# Mutating a nanobody against an MXAN-0049 immunity domain protein

The target is the Immunity MXAN-0049 protein domain-containing protein, or possibly one domain of it.

Target sequence: MNYYFLESQYPRRGFISGGTTFTPELDMNYLAIENPLPEGTTADVELLSTVRNLNVDYFETITGTRHVSDRFKTLLEETKTNTQFIPTTVCYHDGRSVEKTYWTAHQLDRLDVFDYERSEYGRKTVIAASVQQPPRKIVKVVARICLHEERIGEHEFFMLDYINIFKPIISKDFYEVCRKHKLNLNVTEVENVSI

Starting nanobody, numbered sequentially along the chain: EVQLQASGGGLVQAGGSLRLSCAASRSISSAIYLGWYRQAPGKQRELVASITGDGTKDYPDSVKGRFAISRDNAENTVYLQMNSLKPEDTAVYYCNTKYEFLPPFWGQGTQVTVSS

Co-folded model of the target and the binder:
């Protein structure tokens, strides 16, 4: 297959960040927000005390936010993507600012491209309705992932819809562009992931 | 889905101690992150303790030296020992876990109230 999951780099000594604070404060859990964030929203990330030199182009926080370097944002903007980039301040635990500029990548591309005929997966589970989201059927157990690549079209950076995997997908071609620009990205082939 | 059950909250006098527990329905031995957060009225949720899969622990300055996170993989339980409690520690405390590829899972909160 021609796709990777994009992964946060987890240093051997720990996780890079614990959470993200938004200004103004969000009115619901970040993971439940499927619409664009309000114009003028900013974010702050405090890195864990074990992070002394942040030099990655992509990382994730435990609250589910995803962050990209300015260089990665520039390359993403040259692709077909529906991603809102939120100005983000990233600080080390001691309050020092990091050298790179980072953005919160609020990804709005959720594609229904999981191939249910070729994939190996468990029964869909109904997620109970809440005041914030209608009921949905999702797959929570996956042994083998196959994608309808014809439905992906020109998308090179997107999320799977209806599957309980919370990682962006990038194309192998776009990944090679990123490597040629010396970006520090961690990836895993889509077919090698099970949950 | 991972279910998390937080317990151990209550009312305590300033200077006292409490121990919070968070029981998980899935093995925590493979978790890449275990954490405790708190939220006081009118404030945003903040991290108070974390432990990563490699055993590294982290605390904000406001609780460092007073709070201690620990894990018991055999019992699938995460603990938060809170000592020398202050009225400003009053909040709802939440535990969470992160597994690779899955969304983070959060427990229901447990109320901690510290009287002066």
């Amino acid at each position: 297959m021609n796709y990777y999951f994009l992964e946060s780099q987890y240093p051997r000594r720990g996780f890079i960040s614990g959470g993200t604070t938004f200004t103004p404060e969000l009115d619901m859990n970040y993971l439940a927000i499927e619409n664009p964030l309000p114009e003028g929203t900013t974010a702050d990330v405090e890195l864990l005390s074990t992070v002394r030199n942040l030099n990655v182009d992509y990382f994730e926080t435990i609250t589910g936010t995803r962050h990209v370097s300015d260089r990665f944002k520039t390359l993403l903007e040259e692709t077909k993507t529906n991603t809102q980039f939120i100005p983000t301040t990233v600080c080390y635990h001691d309050g020092r600012s990091v050298e790179k500029t980072y953005w919160t990548a609020h990804q709005l591309d959720r594609l229904d491209v999981f191939d249910y005929e070729r994939s190996e997966y468990g029964r869909k589970t109904v997620i109970a309705a809440s005041v914030q989201q209608p009921p949905r059927k999702i797959v929570k157990v996956v042994a083998r992932i196959c994608l309808h690549e014809e439905r992906i079209g020109e998308h090179e950076f997107f999320m799977l819809d209806y599957i309980n995997i919370f990682k962006p997908i990038i194309s192998k071609d776009f990944y090679e562009v990123c490597r040629k620009h010396k970006l520090n990205l961690n990836v895993t082939e889509v077919e090698n992931v099970s949950i | 889905e991972v279910q998390l059950q937080a317990s151990g909250g209550g009312l305590v006098q300033a200077g006292g101690s409490l121990r919070l527990s968070c029981a998980a329905s899935r093995s925590i031995s493979s978790a890449i992150y275990l954490g405790w957060y708190r939220q006081a009225p009118g404030k945003q949720r903040e991290l108070v303790a974390s432990i990563t899969g490699d055993g590294t622990k982290d605390y904000p300055d406001s609780v460092k030296g007073r709070f201690a996170i620990s894990r018991d993989n055999a019992e699938n339980t995460v603990y938060l020992q809170m000592n020398s409690l202050k009225p400003e520690d009053t909040a709802v405390y939440y535990c969470n876990t992160k597994y690779e590829f899955l969304p983070p899972f959060w427990g229901q909160g447990t109320q901690v109230t510290v009287s002066s």

Every structure and outcome here is a computed prediction, and no binding has been measured.

1. The starting nanobody is the template, the design against which a candidate is compared. This candidate carries Pro104Ser in CDR3, where the proline rests against the target's Leu31 and Ile62. The calculation disfavors the mutation. The nanobody can no longer be placed reliably on the target, so there are no new contacts to read. Proline offers both a nonpolar ring and a constrained backbone, and serine may fall short on either.

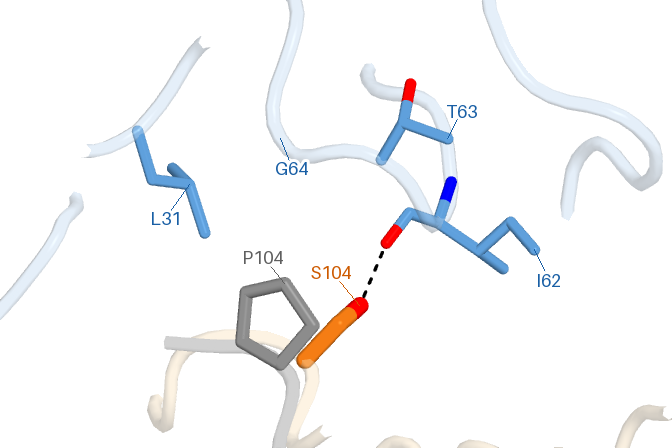
Pro104Ser near the target's Leu31 and Ile62, with the old side chain gray, the new one orange and target residues blue. Here and below, any dashes link polar atoms that lie close in one sampled model; the text follows the consensus of the predictions, so the two can differ.

2. Tyr33Phe removes the hydroxyl from a CDR1 ring that lies against the target's Phe15 and Ile62. This candidate is favored by the calculation and becomes the template. Phe33 keeps both partners, while the nanobody's Pro104 loses touch with Ile62. The contacts give no direct explanation, but burying a hydroxyl without a hydrogen-bond partner is costly, so a plain ring may suit this nonpolar patch better.

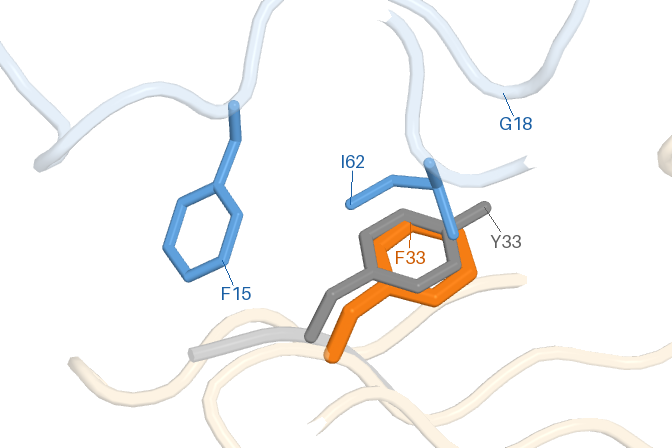
Tyr33Phe beside the target's Phe15, Gly18 and Ile62.

3. Pro104Leu replaces the CDR3 proline, which now touches only Leu31 of the target. The calculation strongly disfavors it, and the template stands. Again the predicted complex is too uncertain to interpret. Since neither polar serine nor nonpolar leucine can stand in, proline's compact shape or its hold on the backbone probably matters more than hydrophobicity.

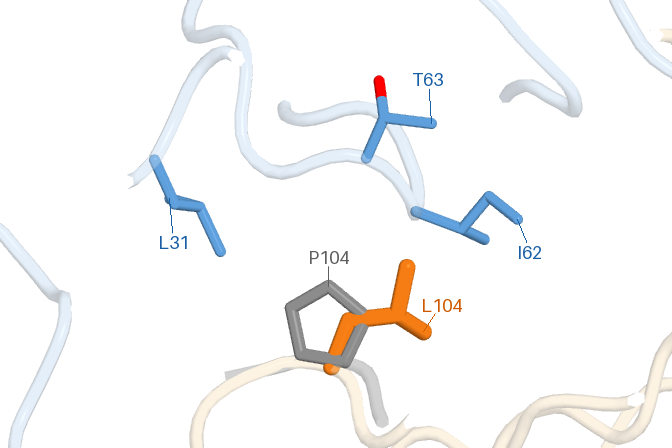
Pro104Leu with the target's Leu31, Ile62 and Thr63.

4. Glu100Asp shortens an acidic CDR3 side chain that sits near the like charge of the target's Glu7. The shorter acid is favored, and the template now includes it. Asp100 is still close to Glu7, but it forms salt bridges with the target's Arg13 and Lys167. Removing one methylene seems to put the carboxylate where positive partners can offset the repulsion.

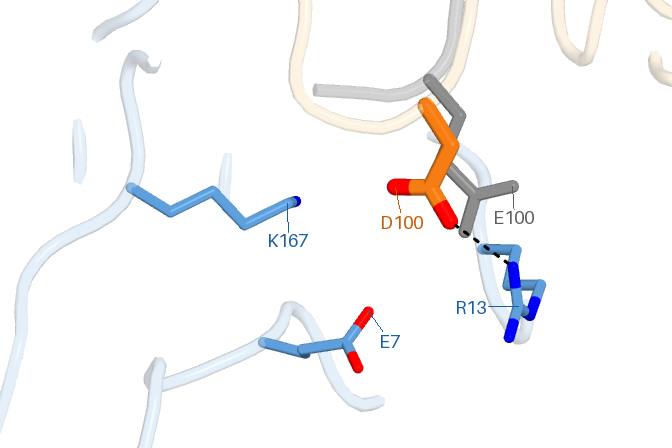
Glu100Asp among the target's Glu7, Arg13 and Lys167.

5. In CDR2, Ser50Met lengthens a side chain that only grazes the target's Leu48. The calculation is essentially indifferent, so Ser50 stays. Methionine makes fuller contact with Leu48, but the nanobody's Asp58 no longer nestles against the target's Ser49. The gain and the loss may cancel, which is a reason to inspect the neighbors of any mutation.

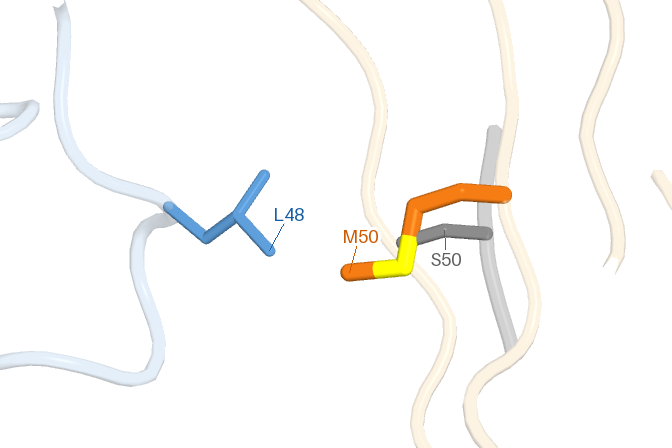
Ser50Met next to the target's Leu48.

6. Asp58Trp alters a CDR2 residue that lies against the target's Leu48 and Ser49 and hydrogen-bonds to both the backbone and the side chain of Ser49. This candidate is heavily disfavored. Trp58 retains only the Leu48 contact, and the nanobody's Lys98 parts from the target's Ile62. A large ring apparently cannot replace the hydrogen bonds of a small carboxylate.

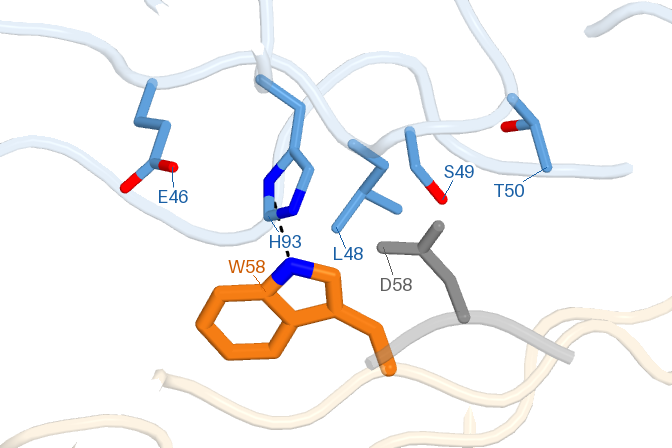
Asp58Trp near the target's Leu48, Ser49, Thr50 and His93.

7. Phe101Ala removes a CDR3 ring that touches the target's Phe5, Glu7, Lys167 and Val193, at a residue whose backbone hydrogen-bonds to that of the target's Phe166. The calculation disfavors alanine here. The backbone bond and the Lys167 contact survive, and the nanobody's Pro104 now meets Phe166, but the contacts with Phe5, Glu7 and Val193 vanish. The likely cost is the surface that the ring used to cover.

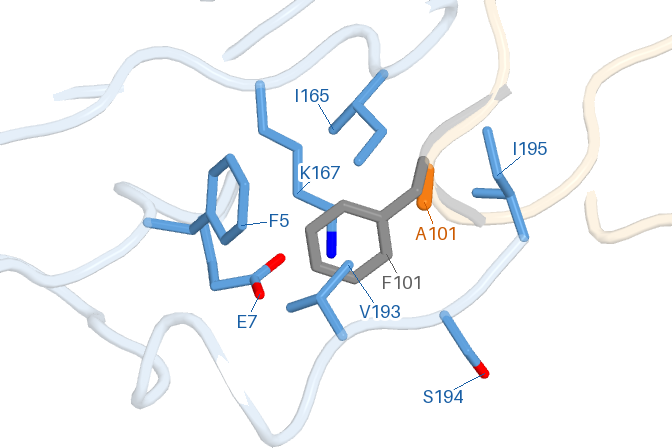
Phe101Ala with the target's Phe5, Glu7, Lys167 and Val193.

8. Next door in CDR3, Leu102Ile moves the branch point of a side chain that leans on the target's Ile195. Isoleucine is favored by the calculation and is carried forward. It touches the same Ile195, so the contacts do not account for the gain. A branch nearer the backbone might fit more snugly or steady the loop.

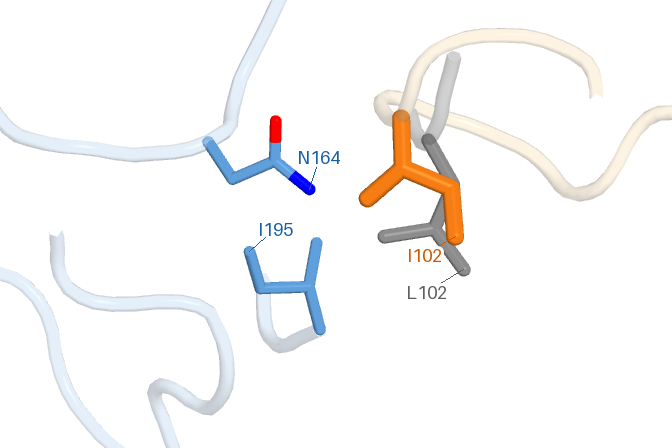
Leu102Ile beside the target's Asn164 and Ile195.

9. Asp58Tyr returns to the aspartate that touches the target's Leu48 and hydrogen-bonds to Ser49. The mutation is disfavored and is not kept. Tyr58 meets only Leu48, and its hydroxyl restores none of the bonds to Ser49. Elsewhere, the nanobody's Gln44 and Lys98 lose the target's Thr21 and Ile62, respectively. The missing hydrogen bonds are again the probable cause.

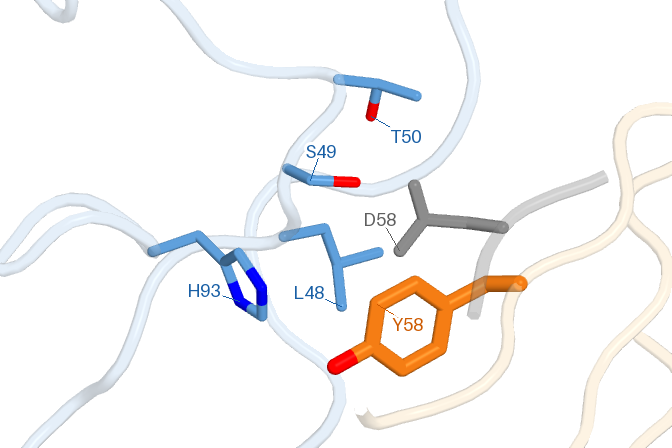
Asp58Tyr near the target's Leu48, Ser49, Thr50 and His93.

10. Phe101Tyr adds a hydroxyl to the ring that, in this template, touches the target's Phe5, Glu7, Lys167, Val193 and Ile195. The calculation has no real preference between the two, and Phe101 remains. Tyrosine preserves those contacts and the backbone bond to Phe166, reaches the target's Ile165 and hydrogen-bonds to Glu7. The new bond may only repay the cost of taking the hydroxyl out of water.

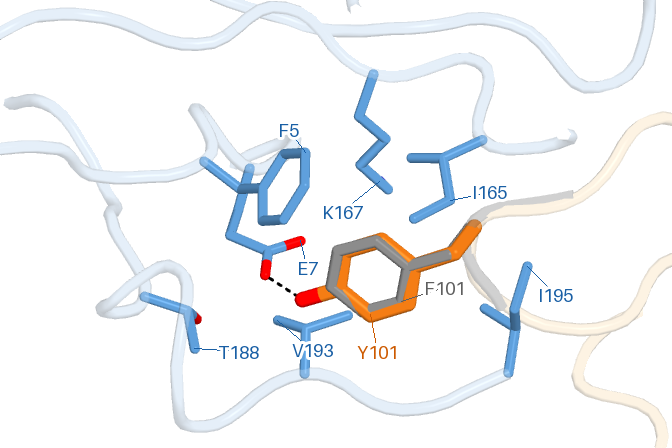
Phe101Tyr among the target's Phe5, Glu7, Ile165, Lys167, Val193 and Ile195.

11. Lys98Gln takes the charge off a CDR3 residue whose side chain lies along the target's Ile62. It is sharply disfavored by the calculation. No trustworthy arrangement of the two proteins emerges, leaving the reason open. Lysine's long hydrocarbon stem may cover Ile62 in a way that the shorter glutamine cannot, though its charge could matter too.

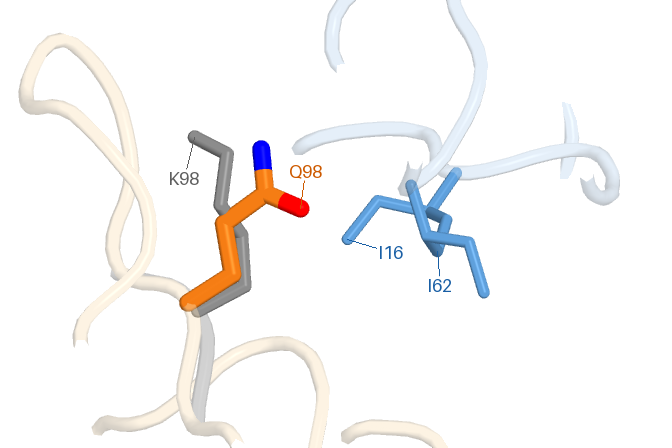
Lys98Gln with the target's Ile16 and Ile62.

12. Asp58Leu puts a nonpolar side chain of similar shape in place of the aspartate that contacts the target's Leu48 and Ser49. The calculation disfavors this by a wide margin. Leu58 keeps Leu48 but cannot hydrogen-bond to Ser49. The nanobody's Asp54 gains contact with the target's Arg13, while its Tyr37 no longer lies against Gly18. Because leucine is much smaller than the rings tried here, bulk alone seems unlikely to explain the losses at this position.

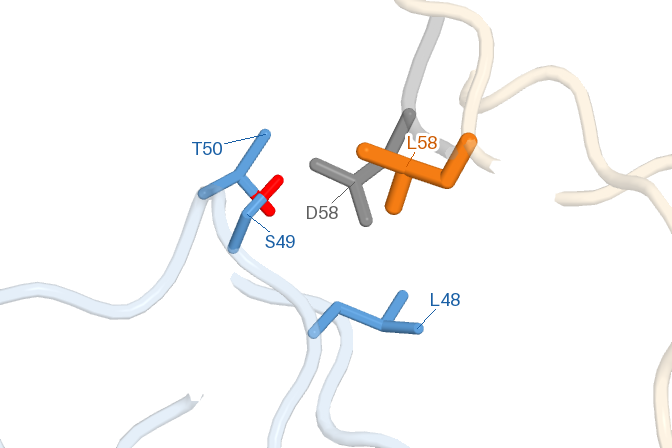
Asp58Leu beside the target's Leu48, Ser49 and Thr50.

13. Asn96Lys introduces a long, charged side chain at the base of CDR3, where asparagine just brushes the target's Ile62. This candidate is strongly disfavored. Its position on the target is uncertain, and so slight an original contact explains little. Lysine may crowd the interface or bring a charge too close to a nonpolar surface.

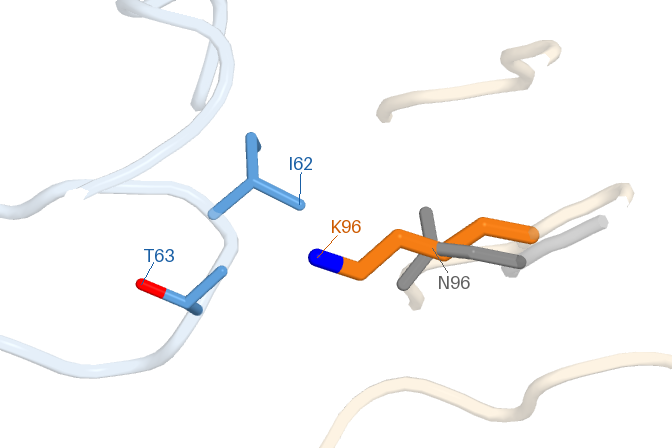
Asn96Lys near the target's Ile62 and Thr63.

14. Phe33Tyr restores the original hydroxyl to the ring lying against the target's Phe15 and Ile62, now with Asp100 and Ile102 in the nanobody. The calculation disfavors the reversal, and Phe33 stays. Tyrosine touches the same residues and gains no hydrogen bond. The preference for phenylalanine thus holds in two backgrounds, consistent with a site that has no use for the hydroxyl.

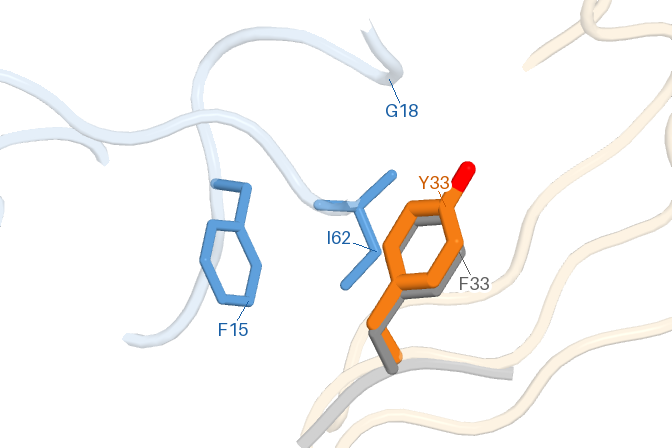
Phe33Tyr beside the target's Phe15, Gly18 and Ile62.

15. Asp58Lys reverses the charge of the residue that touches the target's Leu48 and accepts hydrogen bonds from Ser49. Lysine is heavily disfavored by the calculation. The prediction settles on no dependable complex. Like tryptophan, tyrosine and leucine, lysine lacks a short group that accepts hydrogen bonds, which is the simplest reading of all these results.

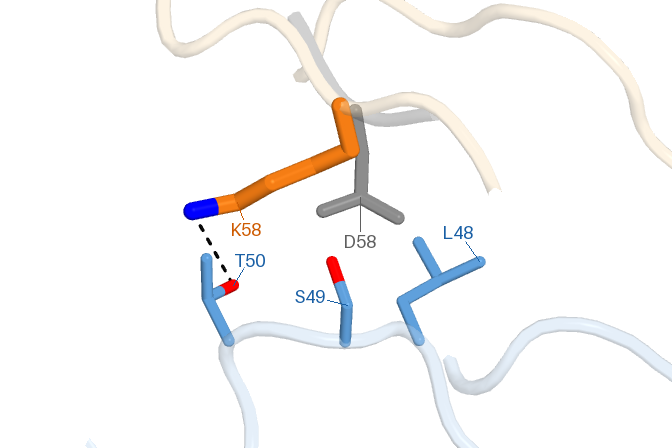
Asp58Lys with the target's Leu48, Ser49 and Thr50.

16. Asp100Phe replaces the acid that, in this template, sits near the target's Glu7 and forms a salt bridge with Lys167. The calculation strongly disfavors the exchange. Phe100 finds the target's Tyr10, but the salt bridge is gone. So are the backbone bond from the nanobody's Phe101 to Phe166 and a salt bridge from its Glu1 to the target's Lys140. Relief from Glu7 appears to be worth much less than the polar contacts given up.

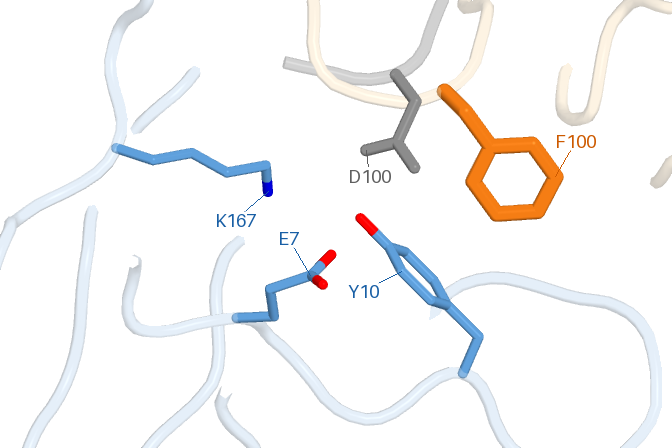
Asp100Phe among the target's Glu7, Tyr10 and Lys167.

17. Phe101Ile substitutes a branched aliphatic side chain for the ring that touches the target's Phe5, Glu7, Lys167, Val193 and Ile195. It is disfavored by a large margin. Ile101 keeps Lys167, Val193 and Ile195 but loses Phe5, Glu7 and the backbone bond to Phe166. The nanobody's Asp100 also loses its salt bridge, although its Thr56 gains contact with the target's Thr50. Alanine kept the backbone bond and cost less, suggesting that isoleucine displaces the loop as well as lacking the ring.

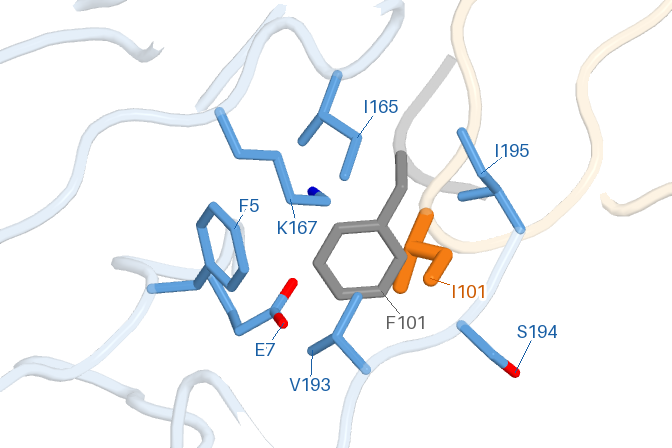
Phe101Ile with the target's Phe5, Glu7, Lys167, Val193 and Ile195.

18. Thr52Asn changes a CDR2 residue that rests on the target's Gly14. The calculation favors it, and the template takes on Asn52. Asparagine stays against Gly14 and adds a hydrogen bond to the backbone of the target's Phe15, while the nanobody's Gln44 and Trp106 lose the target's Thr21 and Thr63, respectively. The amide probably reaches a backbone group that threonine could not, and this seems to outweigh those losses.

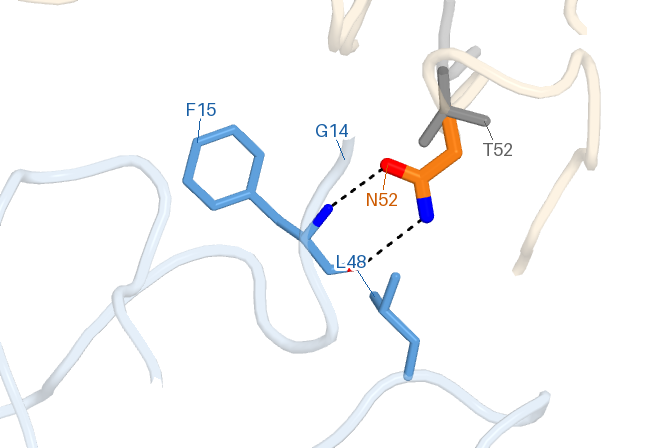
Thr52Asn beside the target's Gly14, Phe15 and Leu48.

This last template is the best design overall. It carries Tyr33Phe, Thr52Asn, Glu100Asp and Leu102Ile, is strongly favored over the starting nanobody, and has a confidently predicted interface.

Final sequence: EVQLQASGGGLVQAGGSLRLSCAASRSISSAIFLGWYRQAPGKQRELVASINGDGTKDYPDSVKGRFAISRDNAENTVYLQMNSLKPEDTAVYYCNTKYDFIPPFWGQGTQVTVSS

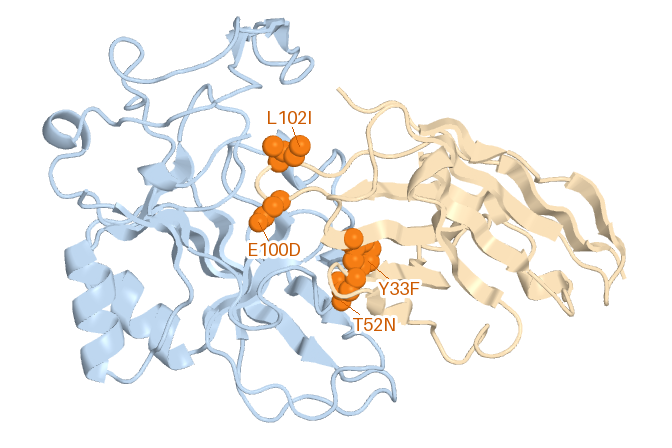
The whole final complex, with the target pale blue, the nanobody pale orange and the side chains that differ from the start as orange spheres.

In CDR3, the predictions favor an aromatic ring at position 101, phenylalanine or about equally tyrosine, covering the target's Phe5, Lys167 and Val193 while the backbone bonds to Phe166. On either side they favor aspartate at 100, paired with the target's Lys167, and isoleucine at 102, against Ile195. The nanobody's Pro103 also touches the target's Leu31, Asn164 and Phe166, but was never varied.

For the target's nonpolar Phe15 and Ile62, the predictions favor phenylalanine at nanobody position 33 and lysine at 98. Along the target's loops they favor short polar side chains: asparagine at 52 for the backbone of Phe15, and aspartate at 58 for Ser49 and, in the final model, the backbone of Thr50. Position 50 of the nanobody accepts serine or methionine.

The predictions argue against aromatic, aliphatic or positive replacements for Asp58, a ring at 100, losing the ring at 101, a hydroxyl at 33, lysine at 96, glutamine at 98, and serine or leucine in place of Pro104. The gains all come from modest changes that keep a residue's character and adjust its reach, branching or polarity.